# Shaping an antibody against a BrnT family toxin

The target is a bacterial BrnT family toxin: MEIEFDPAKNERNIAERGISFDQASQFDFSTARIVEDTRHNYPERRFQALGLLADRLYMLVFAPIAGGIRVISLRKANKREVRRYEQTP

The starting antibody Fv, with VH and VL each numbered sequentially: VH: QVQLVQSGAEVKKPGSSVKVSCKASGYDFSKYGHSWVRQAPGQGLEYLGIIIPQFNITNYNEKFKGRVTITADKSTSTAYMELSSLRSEDTAVYYCARDALTKDSSNFDIDVWGQGTMVTVSS VL: DVVMTQSPLSLPVTLGQPASISCRSSQSLVNTRGTNNLYWFQQRPGQSPRRLIYEASNRASGVPDRFSGSGSGTDFTLKISRVEAEDVGVYYCMQNLQGSTTFGQGTKLEIK

Here is the predicted structure of the unmutated complex.
Amino acid sequence: MEIEFDPAKNERNIAERGISFDQASQFDFSTARIVEDTRHNYPERRFQALGLLADRLYMLVFAPIAGGIRVISLRKANKREVRRYEQTP
Amino acid sequence: QVQLVQSGAEVKKPGSSVKVSCKASGYDFSKYGHSWVRQAPGQGLEYLGIIIPQFNITNYNEKFKGRVTITADKSTSTAYMELSSLRSEDTAVYYCARDALTKDSSNFDIDVWGQGTMVTVSS
Amino acid sequence: DVVMTQSPLSLPVTLGQPASISCRSSQSLVNTRGTNNLYWFQQRPGQSPRRLIYEASNRASGVPDRFSGSGSGTDFTLKISRVEAEDVGVYYCMQNLQGSTTFGQGTKLEIK
Repeated sequence: MEIEFDPAKNERNIAERGISFDQASQFDFSTARIVEDTRHNYPERRFQALGLLADRLYMLVFAPIAGGIRVISLRKANKREVRRYEQTP
Repeated sequence: QVQLVQSGAEVKKPGSSVKVSCKASGYDFSKYGHSWVRQAPGQGLEYLGIIIPQFNITNYNEKFKGRVTITADKSTSTAYMELSSLRSEDTAVYYCARDALTKDSSNFDIDVWGQGTMVTVSS
Repeated sequence: DVVMTQSPLSLPVTLGQPASISCRSSQSLVNTRGTNNLYWFQQRPGQSPRRLIYEASNRASGVPDRFSGSGSGTDFTLKISRVEAEDVGVYYCMQNLQGSTTFGQGTKLEIK
């Protein structure tokens, strides 16, 4: 899977969160909770994915592209998001 | 050769459900989106929704949300569309179509269509 | 919702003459990369639709060069330089910018 991103945003995410956007290649889409982000008039279709990266729950905001994804943001899930994921029927 | 082959025509009573299949061949099924579009007799095209198996994404036209369910079976390379609570105005040809992403855009680009499945809803 | 409006809805054309079909959107279809998210499809009588033009101006594989697309933002045009008998059918524009996909009403092209 190809991973694209803004290098400046990735450097900031590494500095602030210790997380490289390259790690999104290991994100588990098969068990993720995904909704399209229509809150703003984005120039591209964006999706919010709550799912596992290794053994931890992450929030990945991404846009699908040919051959992969463009990562918009990647961070650990907060407590509210963890509860939401675990309460799924 | 890229191909989408749909299940055969159906006649249904109002209030029932229909499930149309779309068998893909000639490409990596899970890497593409699969959209559903319908066309009532003598009318234009109406989008129903999409599934993207690679990312476990489904998205529906709001008009049909709650009545339409789109699924996929990666092991058989088959997409499905189920429409519930059928009405006479749901009489249409239902098409599946393959969506490919362009390299310069995050949007989907319908590039291949199935042969269509006629669904008739009558009492 | 993005409304797509085609003009004309019925287009009788003399064989060998040019044809032009307009498509207007209720909002701009240009993304931040400068790409117009506008597509043209042809549906011949009794057949499934087929893609003619993607991203406003690019001809799909196997589409004759007499078909061309142009326009940007909210106004788009499909042109056929010399109409042939096989061009009879209904032509649809489609947008798929962010979160929704909508079609124009269709333009029925007929040979007079």

Plausible as they may be, all structures and binding effects here are computed predictions, not measurements.

## The CDR3 loops and CDR-L1

Trial 1. VH Phe108 rests on target Pro64, and the VL Gly99 backbone hydrogen-bonds to target Glu36. Would you expect tryptophan in place of VH Phe108 and serine in place of VL Gly99 to loosen the antibody's hold?

Result: No, the predicted hold tightens, and this becomes the working design. The tryptophan spans target Pro64 and Arg45, the serine bonds to target Glu36, and VL Thr32 gains a backbone bond to target Pro43. The broader ring may help, though neither substitution is tested alone.

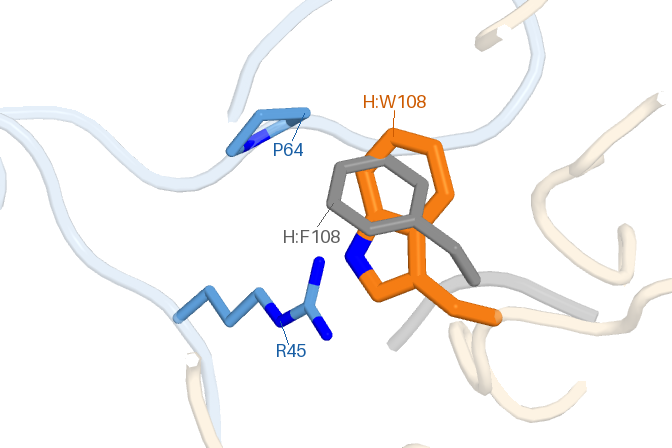
Tryptophan in place of VH Phe108 beside Arg45 and Pro64, with the old side chain gray, the new orange and these target residues blue. These views use one predicted model apiece and draw its polar contacts as dashes; only those that persist from model to model count as bonds in the text.

Trial 2. VL Thr32 touches target Pro43 and Glu44, and VL Leu97 shares that proline. What's the likely effect of serine in place of VL Thr32 and tyrosine in place of VL Leu97?

Result: Likely a loss in predicted binding. Both newcomers hydrogen-bond to target Asn41, which apparently fails to repay the lost packing on the proline.

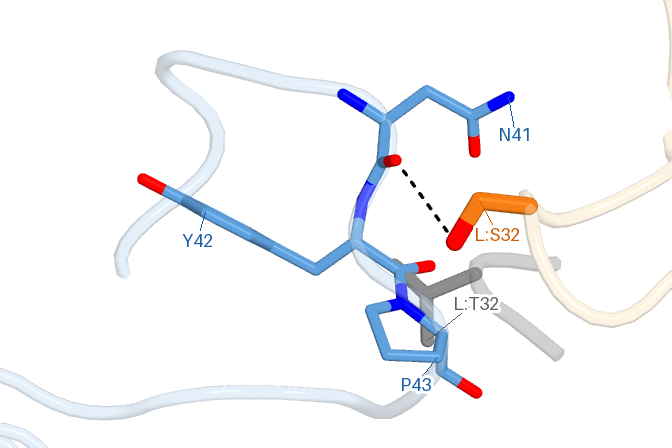
Serine in place of VL Thr32 near target Asn41, Tyr42 and Pro43, with the old binder overlaid on the new pose.

Trial 3. VH Lys103 grazes target Ala66, while VH Trp108 covers target Arg45 and Pro64. Is it correct to say that glycine in place of VH Lys103, with phenylalanine in place of VH Trp108, outperforms the working design?

Result: Incorrect; it is predicted to underperform. Glycine still grazes the alanine, but phenylalanine keeps only the arginine contact, suggesting that ring size matters.

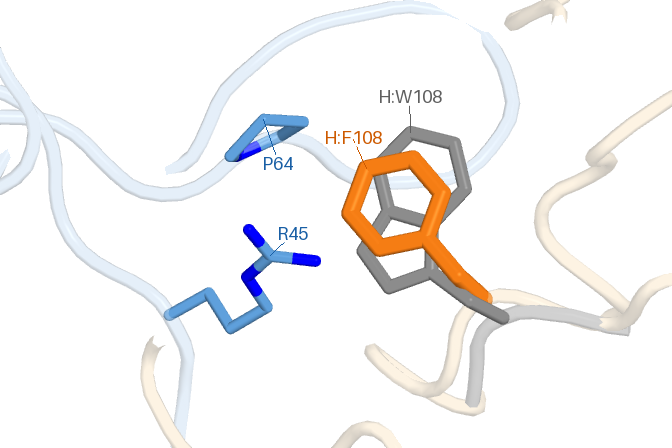
Phenylalanine in place of VH Trp108, beside target Arg45 and Pro64.

Trial 4. VL Arg33 forms a salt bridge with target Glu4 but lies near the like-charged target Arg70. VL Leu97 touches target Pro43. True or false: alanine in place of VL Arg33 and isoleucine in place of VL Leu97 make a weaker binder.

Result: True, modelled binding weakens. The pose shifts, putting alanine on target Pro43 and isoleucine on target Asn41. Losing the salt bridge may outweigh any relief from repulsion.

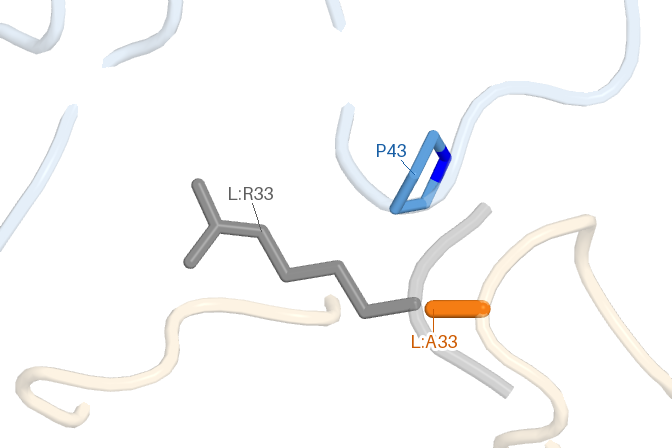
Alanine in place of VL Arg33 near target Pro43, with the old binder overlaid on the new pose.

## The hydrophobic surface around target Pro64

Trial 5. VH Leu101 lies across target Pro64, Ile65 and Ala66, and VL Asn96 hydrogen-bonds to target Arg45. Would you expect methionine in place of VH Leu101 and tryptophan in place of VL Asn96 to loosen the hold?

Result: Yes, the predicted hold loosens greatly. Methionine misses the alanine, tryptophan trades the hydrogen bond for packing, and VL Thr32 leaves target Pro43 and Glu44. A bulky ring may disturb a site suited to a small polar group.

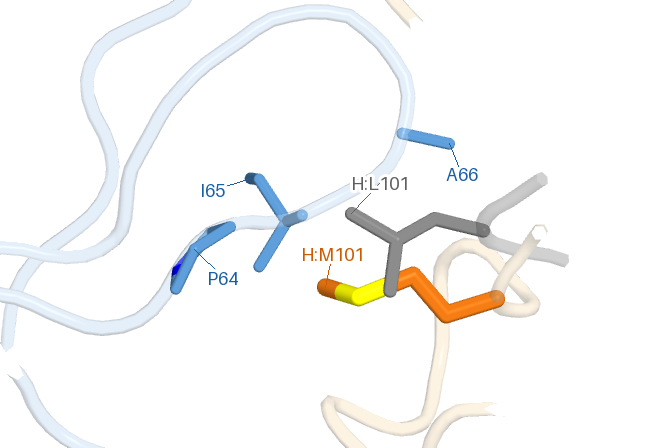
Methionine in place of VH Leu101, beside target Pro64, Ile65 and Ala66.

Trial 6. VH Phe55 nestles among target Phe29, Phe62, Pro64 and Ile69, while VH Ile57 meets target Ile34 and Phe47. What's the likely effect of methionine in place of VH Phe55 and phenylalanine in place of VH Ile57?

Result: Likely a large loss in computed binding. The new phenylalanine keeps the isoleucine's partners, but methionine loses target Pro64 and Ile69. A flexible chain probably fills this patch less well than a flat ring.

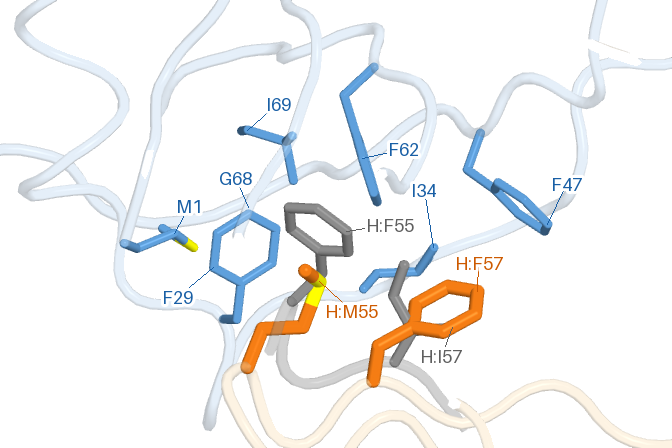
Methionine in place of VH Phe55 and phenylalanine in place of VH Ile57 near target Met1, Phe29, Ile34, Phe47, Phe62, Gly68 and Ile69, with the old binder overlaid on the new pose.

Trial 7. VH Phe55 and VH Leu101 both press on target Pro64 and its nonpolar neighbors. Is it correct to say that tyrosine in place of VH Phe55, with aspartate in place of VH Leu101, outperforms the working design?

Result: Incorrect; predicted binding is far worse, and no reliable pose emerges. Burying a hydroxyl and a charge against a greasy surface is plausibly costly.

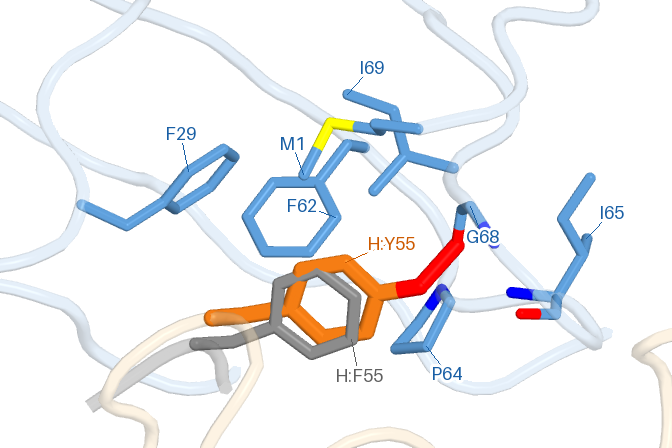
Tyrosine in place of VH Phe55, with target Met1, Phe29, Phe62, Pro64, Ile65, Gly68 and Ile69.

## Target Glu36 to Arg45 and its surroundings

Trial 8. VH Ser106 brushes target Ile65, and VL Leu97 sits on target Pro43. True or false: glycine in place of VH Ser106 and valine in place of VL Leu97 weaken binding.

Result: True, it is predicted to weaken. Valine keeps the proline contact, glycine has no lasting partner, and target Ala66 passes from VH Leu101 to VH Lys103. These small changes offer no clear explanation.

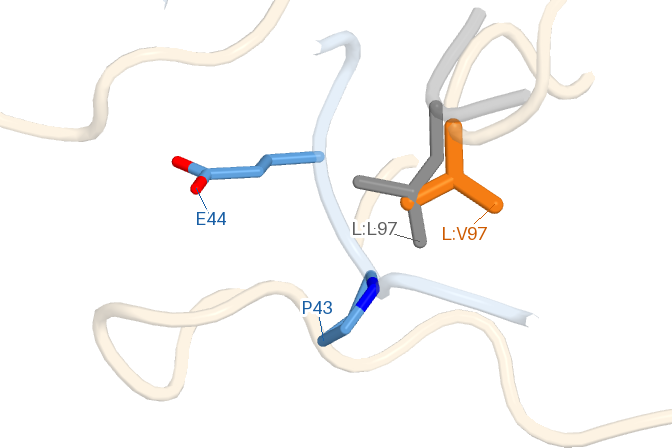
Valine in place of VL Leu97, beside target Pro43 and Glu44.

Trial 9. VH Lys103 skims target Ala66, and VL Ser99 hydrogen-bonds to target Glu36. Would you expect asparagine in place of VH Lys103 and lysine in place of VL Ser99 to loosen the hold?

Result: Yes, the modelled hold loosens. Asparagine settles on the alanine, while the new lysine lies against target Glu36 and Thr38 and bonds through its backbone to target Arg45. It forms no salt bridge, so the lost glutamate bond may go uncompensated.

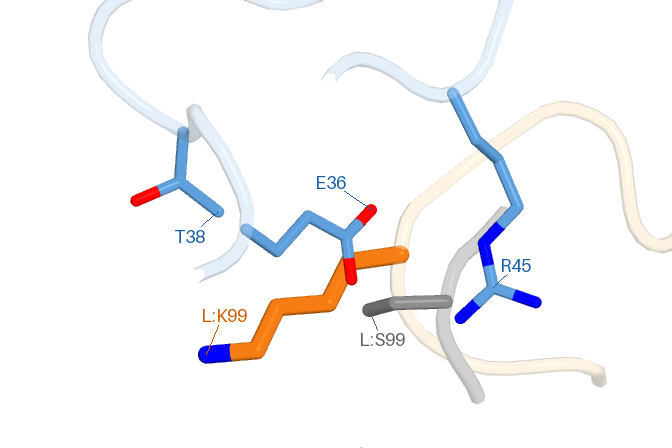
Lysine in place of VL Ser99, beside target Glu36, Thr38 and Arg45.

Trial 10. VH Ile57 touches target Ile34 and Phe47, and VL Thr32 shares a backbone bond with target Pro43. What's the likely effect of phenylalanine in place of VH Ile57 and valine in place of VL Thr32?

Result: Likely a drop in predicted binding. Phenylalanine keeps the same partners, and valine lies along target Asn41, Tyr42 and Pro43. The backbone bond disappears, as does the bond from VH Asn59 to target Glu36, which may explain the drop.

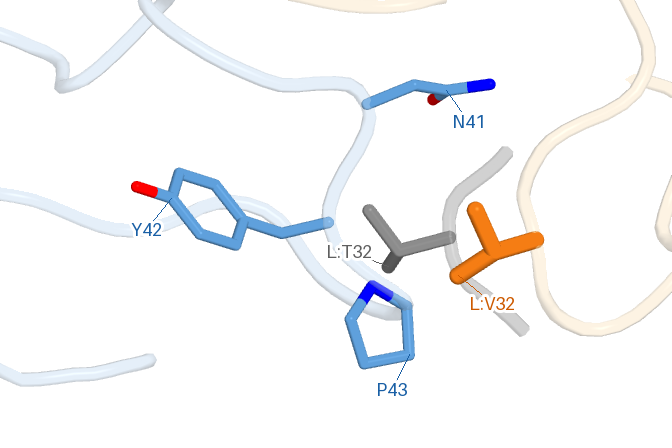
Valine in place of VL Thr32 near target Asn41, Tyr42 and Pro43, with the old binder overlaid on the new pose.

Trial 11. VH Trp108 leans on target Arg45 and Pro64, and VL Ser99 bonds to target Glu36. Is it correct to say that arginine in place of VH Trp108, with glycine in place of VL Ser99, outperforms the working design?

Result: Incorrect; it is predicted to fall far short, with no dependable pose. Glycine bonds to the glutamate in the starting design, so suspicion falls on swapping a ring for a positive charge beside target Arg45.

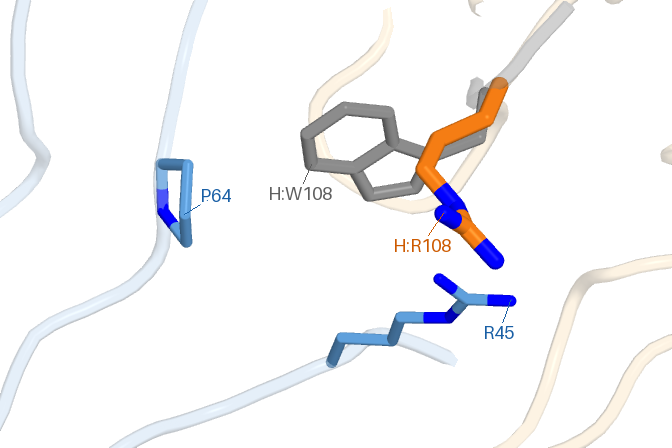
Arginine in place of VH Trp108 near target Arg45 and Pro64, with the variant overlaid on the earlier pose.

Trial 12. VH Leu101 and VH Trp108 share target Pro64. True or false: isoleucine in place of VH Leu101 and glutamine in place of VH Trp108 make a weaker binder.

Result: True, computed binding is much weaker. In a shifted pose, isoleucine retains only the proline and glutamine finds no steady partner. Reduced hydrophobic coverage is a likely cause.

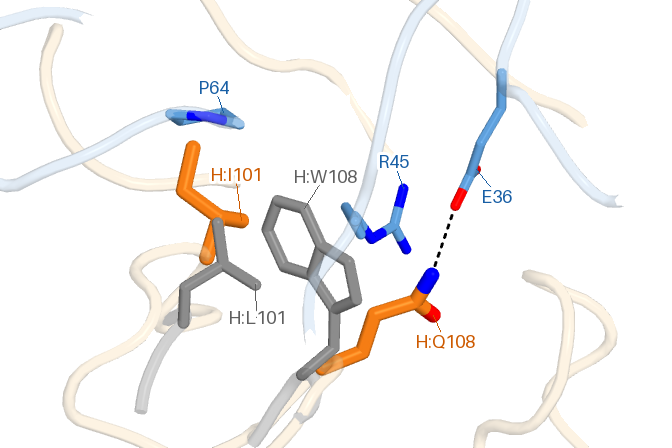
Isoleucine in place of VH Leu101 and glutamine in place of VH Trp108 near target Glu36, Arg45 and Pro64, with the old binder overlaid on the new pose.

Trial 13. VL Thr32 contacts target Pro43 and Glu44, and VL Arg33 pairs with target Glu4. Would you expect aspartate in place of VL Thr32 and alanine in place of VL Arg33 to loosen the hold?

Result: Yes, it is predicted to loosen. Aspartate stays on the proline but sits near target Glu44, and alanine makes no stable contact. An attraction has probably been traded for a repulsion.

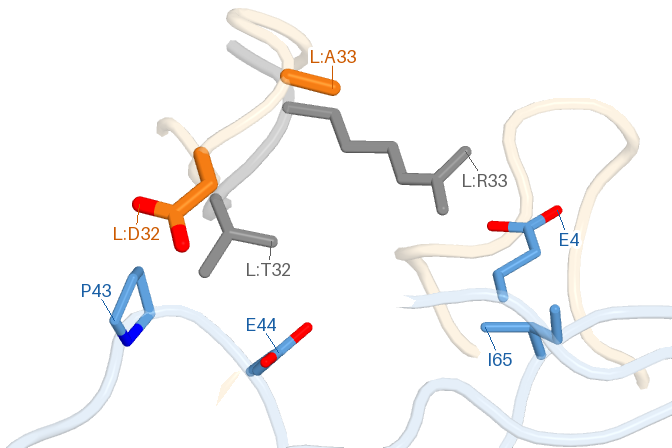
Aspartate in place of VL Thr32 and alanine in place of VL Arg33, with target Glu4, Pro43, Glu44 and Ile65.

Trial 14. VH Trp108 covers target Arg45 and Pro64, and VL Leu97 meets target Pro43. What's the likely effect of valine in place of VH Trp108 and tyrosine in place of VL Leu97?

Result: Likely a steep loss in modelled binding, with no trustworthy pose. The same tyrosine accompanies a milder loss in trial 2, hinting that valine is too small to replace the ring.

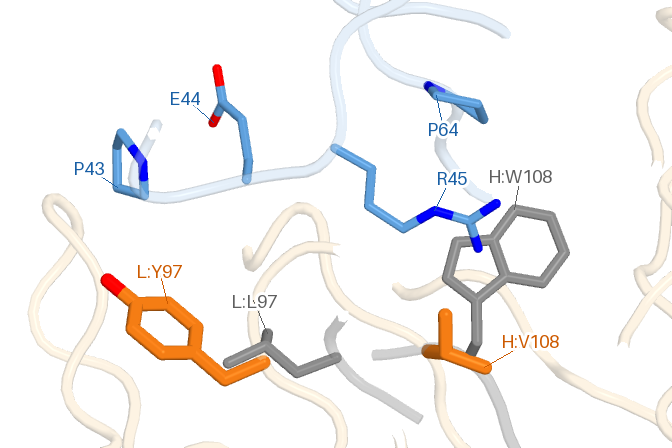
Tyrosine in place of VL Leu97 and valine in place of VH Trp108, with target Pro43, Glu44, Arg45 and Pro64.

Trial 15. VL Leu97 rests on target Pro43, and VL Ser99 bonds to target Glu36. Is it correct to say that lysine in place of VL Leu97, with alanine in place of VL Ser99, outperforms the working design?

Result: Incorrect; it is expected to underperform. Lysine bonds to target Asn41, alanine only brushes target Glu36 and Arg45, and VL Arg33 loses target Glu4. The lost packing and polar bonds probably outweigh the new bond.

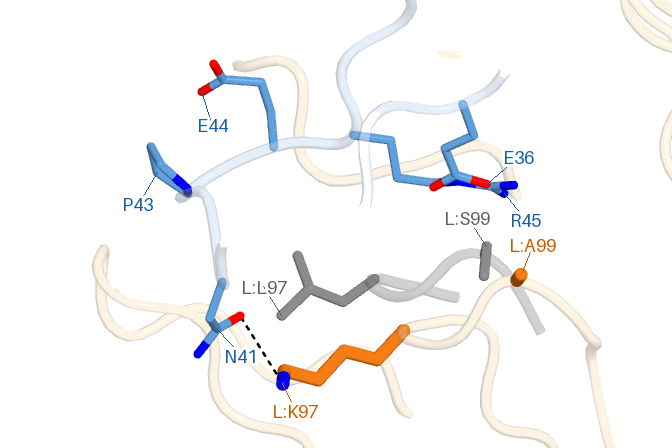
Lysine in place of VL Leu97 and alanine in place of VL Ser99, with target Glu36, Asn41, Pro43, Glu44 and Arg45.

## The VH margins of the interface

Trial 16. Neither VH Gly33 nor VH Asp99 consistently touches the target. True or false: alanine in place of VH Gly33 and leucine in place of VH Asp99 weaken binding.

Result: False; predicted binding barely shifts, and the working design stands. Neither replacement engages the target, which probably explains the tie.

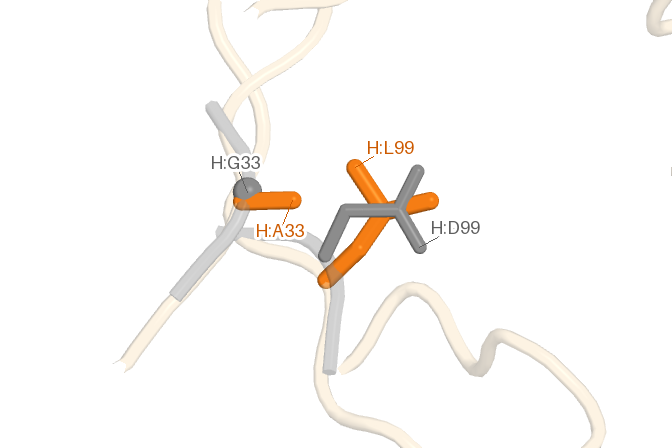
Alanine in place of VH Gly33 and leucine in place of VH Asp99, with no target residue near enough to draw.

Trial 17. VH Thr58 has no steady target partner, and VH Thr102 grazes target Ala66. Would you expect lysine in place of VH Thr58 and aspartate in place of VH Thr102 to loosen the hold?

Result: No, the predicted hold tightens, and both substitutions are kept. Neither makes a stable target contact. Elsewhere, VH Phe55 reaches target Met1, and VL Val30 and VL Asn31 bond to target Asn41 and Pro43 respectively, while VL Thr32 leaves that proline and VH Leu101 leaves target Ala66. The benefit may be indirect; the contacts do not settle its cause.

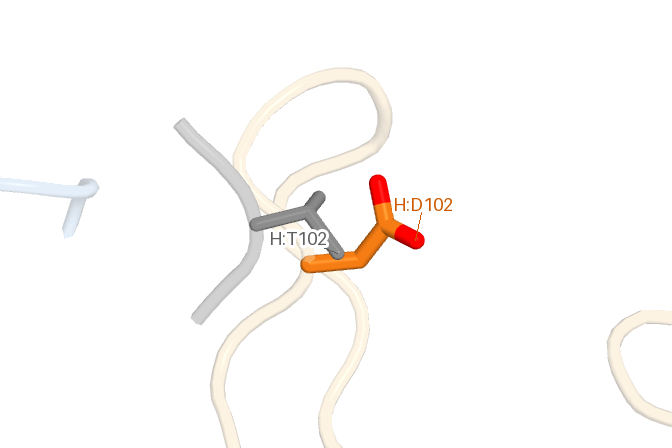
Aspartate in place of VH Thr102, with no target residue near enough to draw.

## The whole interface

The best design combines trials 1 and 17, carrying VH Lys58, VH Asp102, VH Trp108 and VL Ser99, and is predicted to bind far better than the start.

Its sequence: VH: QVQLVQSGAEVKKPGSSVKVSCKASGYDFSKYGHSWVRQAPGQGLEYLGIIIPQFNIKNYNEKFKGRVTITADKSTSTAYMELSSLRSEDTAVYYCARDALDKDSSNWDIDVWGQGTMVTVSS VL: DVVMTQSPLSLPVTLGQPASISCRSSQSLVNTRGTNNLYWFQQRPGQSPRRLIYEASNRASGVPDRFSGSGSGTDFTLKISRVEAEDVGVYYCMQNLQSSTTFGQGTKLEIK

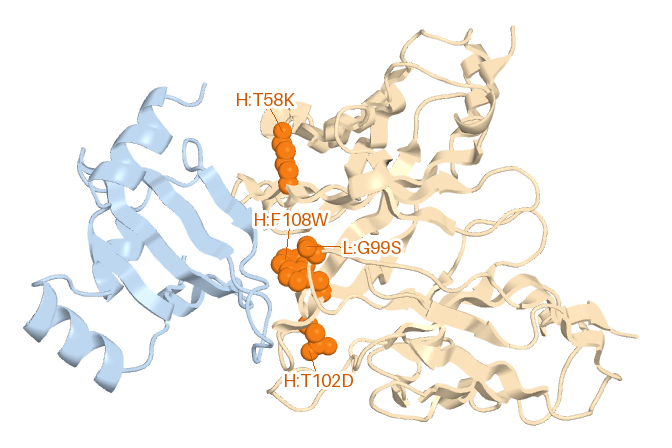
The final complex, with the target pale blue, the binder pale orange and side chains that differ from the start as orange spheres.

Because the substitutions come in pairs, preferences at single positions are inferences. The predictions favor hydrophobic cover around target Pro64: phenylalanine at VH 55, leucine at VH 101 and tryptophan at VH 108, with VH Ile57 on target Ile34 and Phe47.

Along target Glu36 to Arg45, they favor compact hydrogen-bonding residues, namely VH Asn59, VL Thr32, VL Asn96 and VL Ser99. They also favor keeping leucine at VL 97 and a positive charge at VL 33, which ends up paired with target Glu44.

They argue against polar or charged groups on the hydrophobic surface, a smaller or positive side chain at VH 108, bulk at VL 96 or VL 99, and an acid beside target Glu44.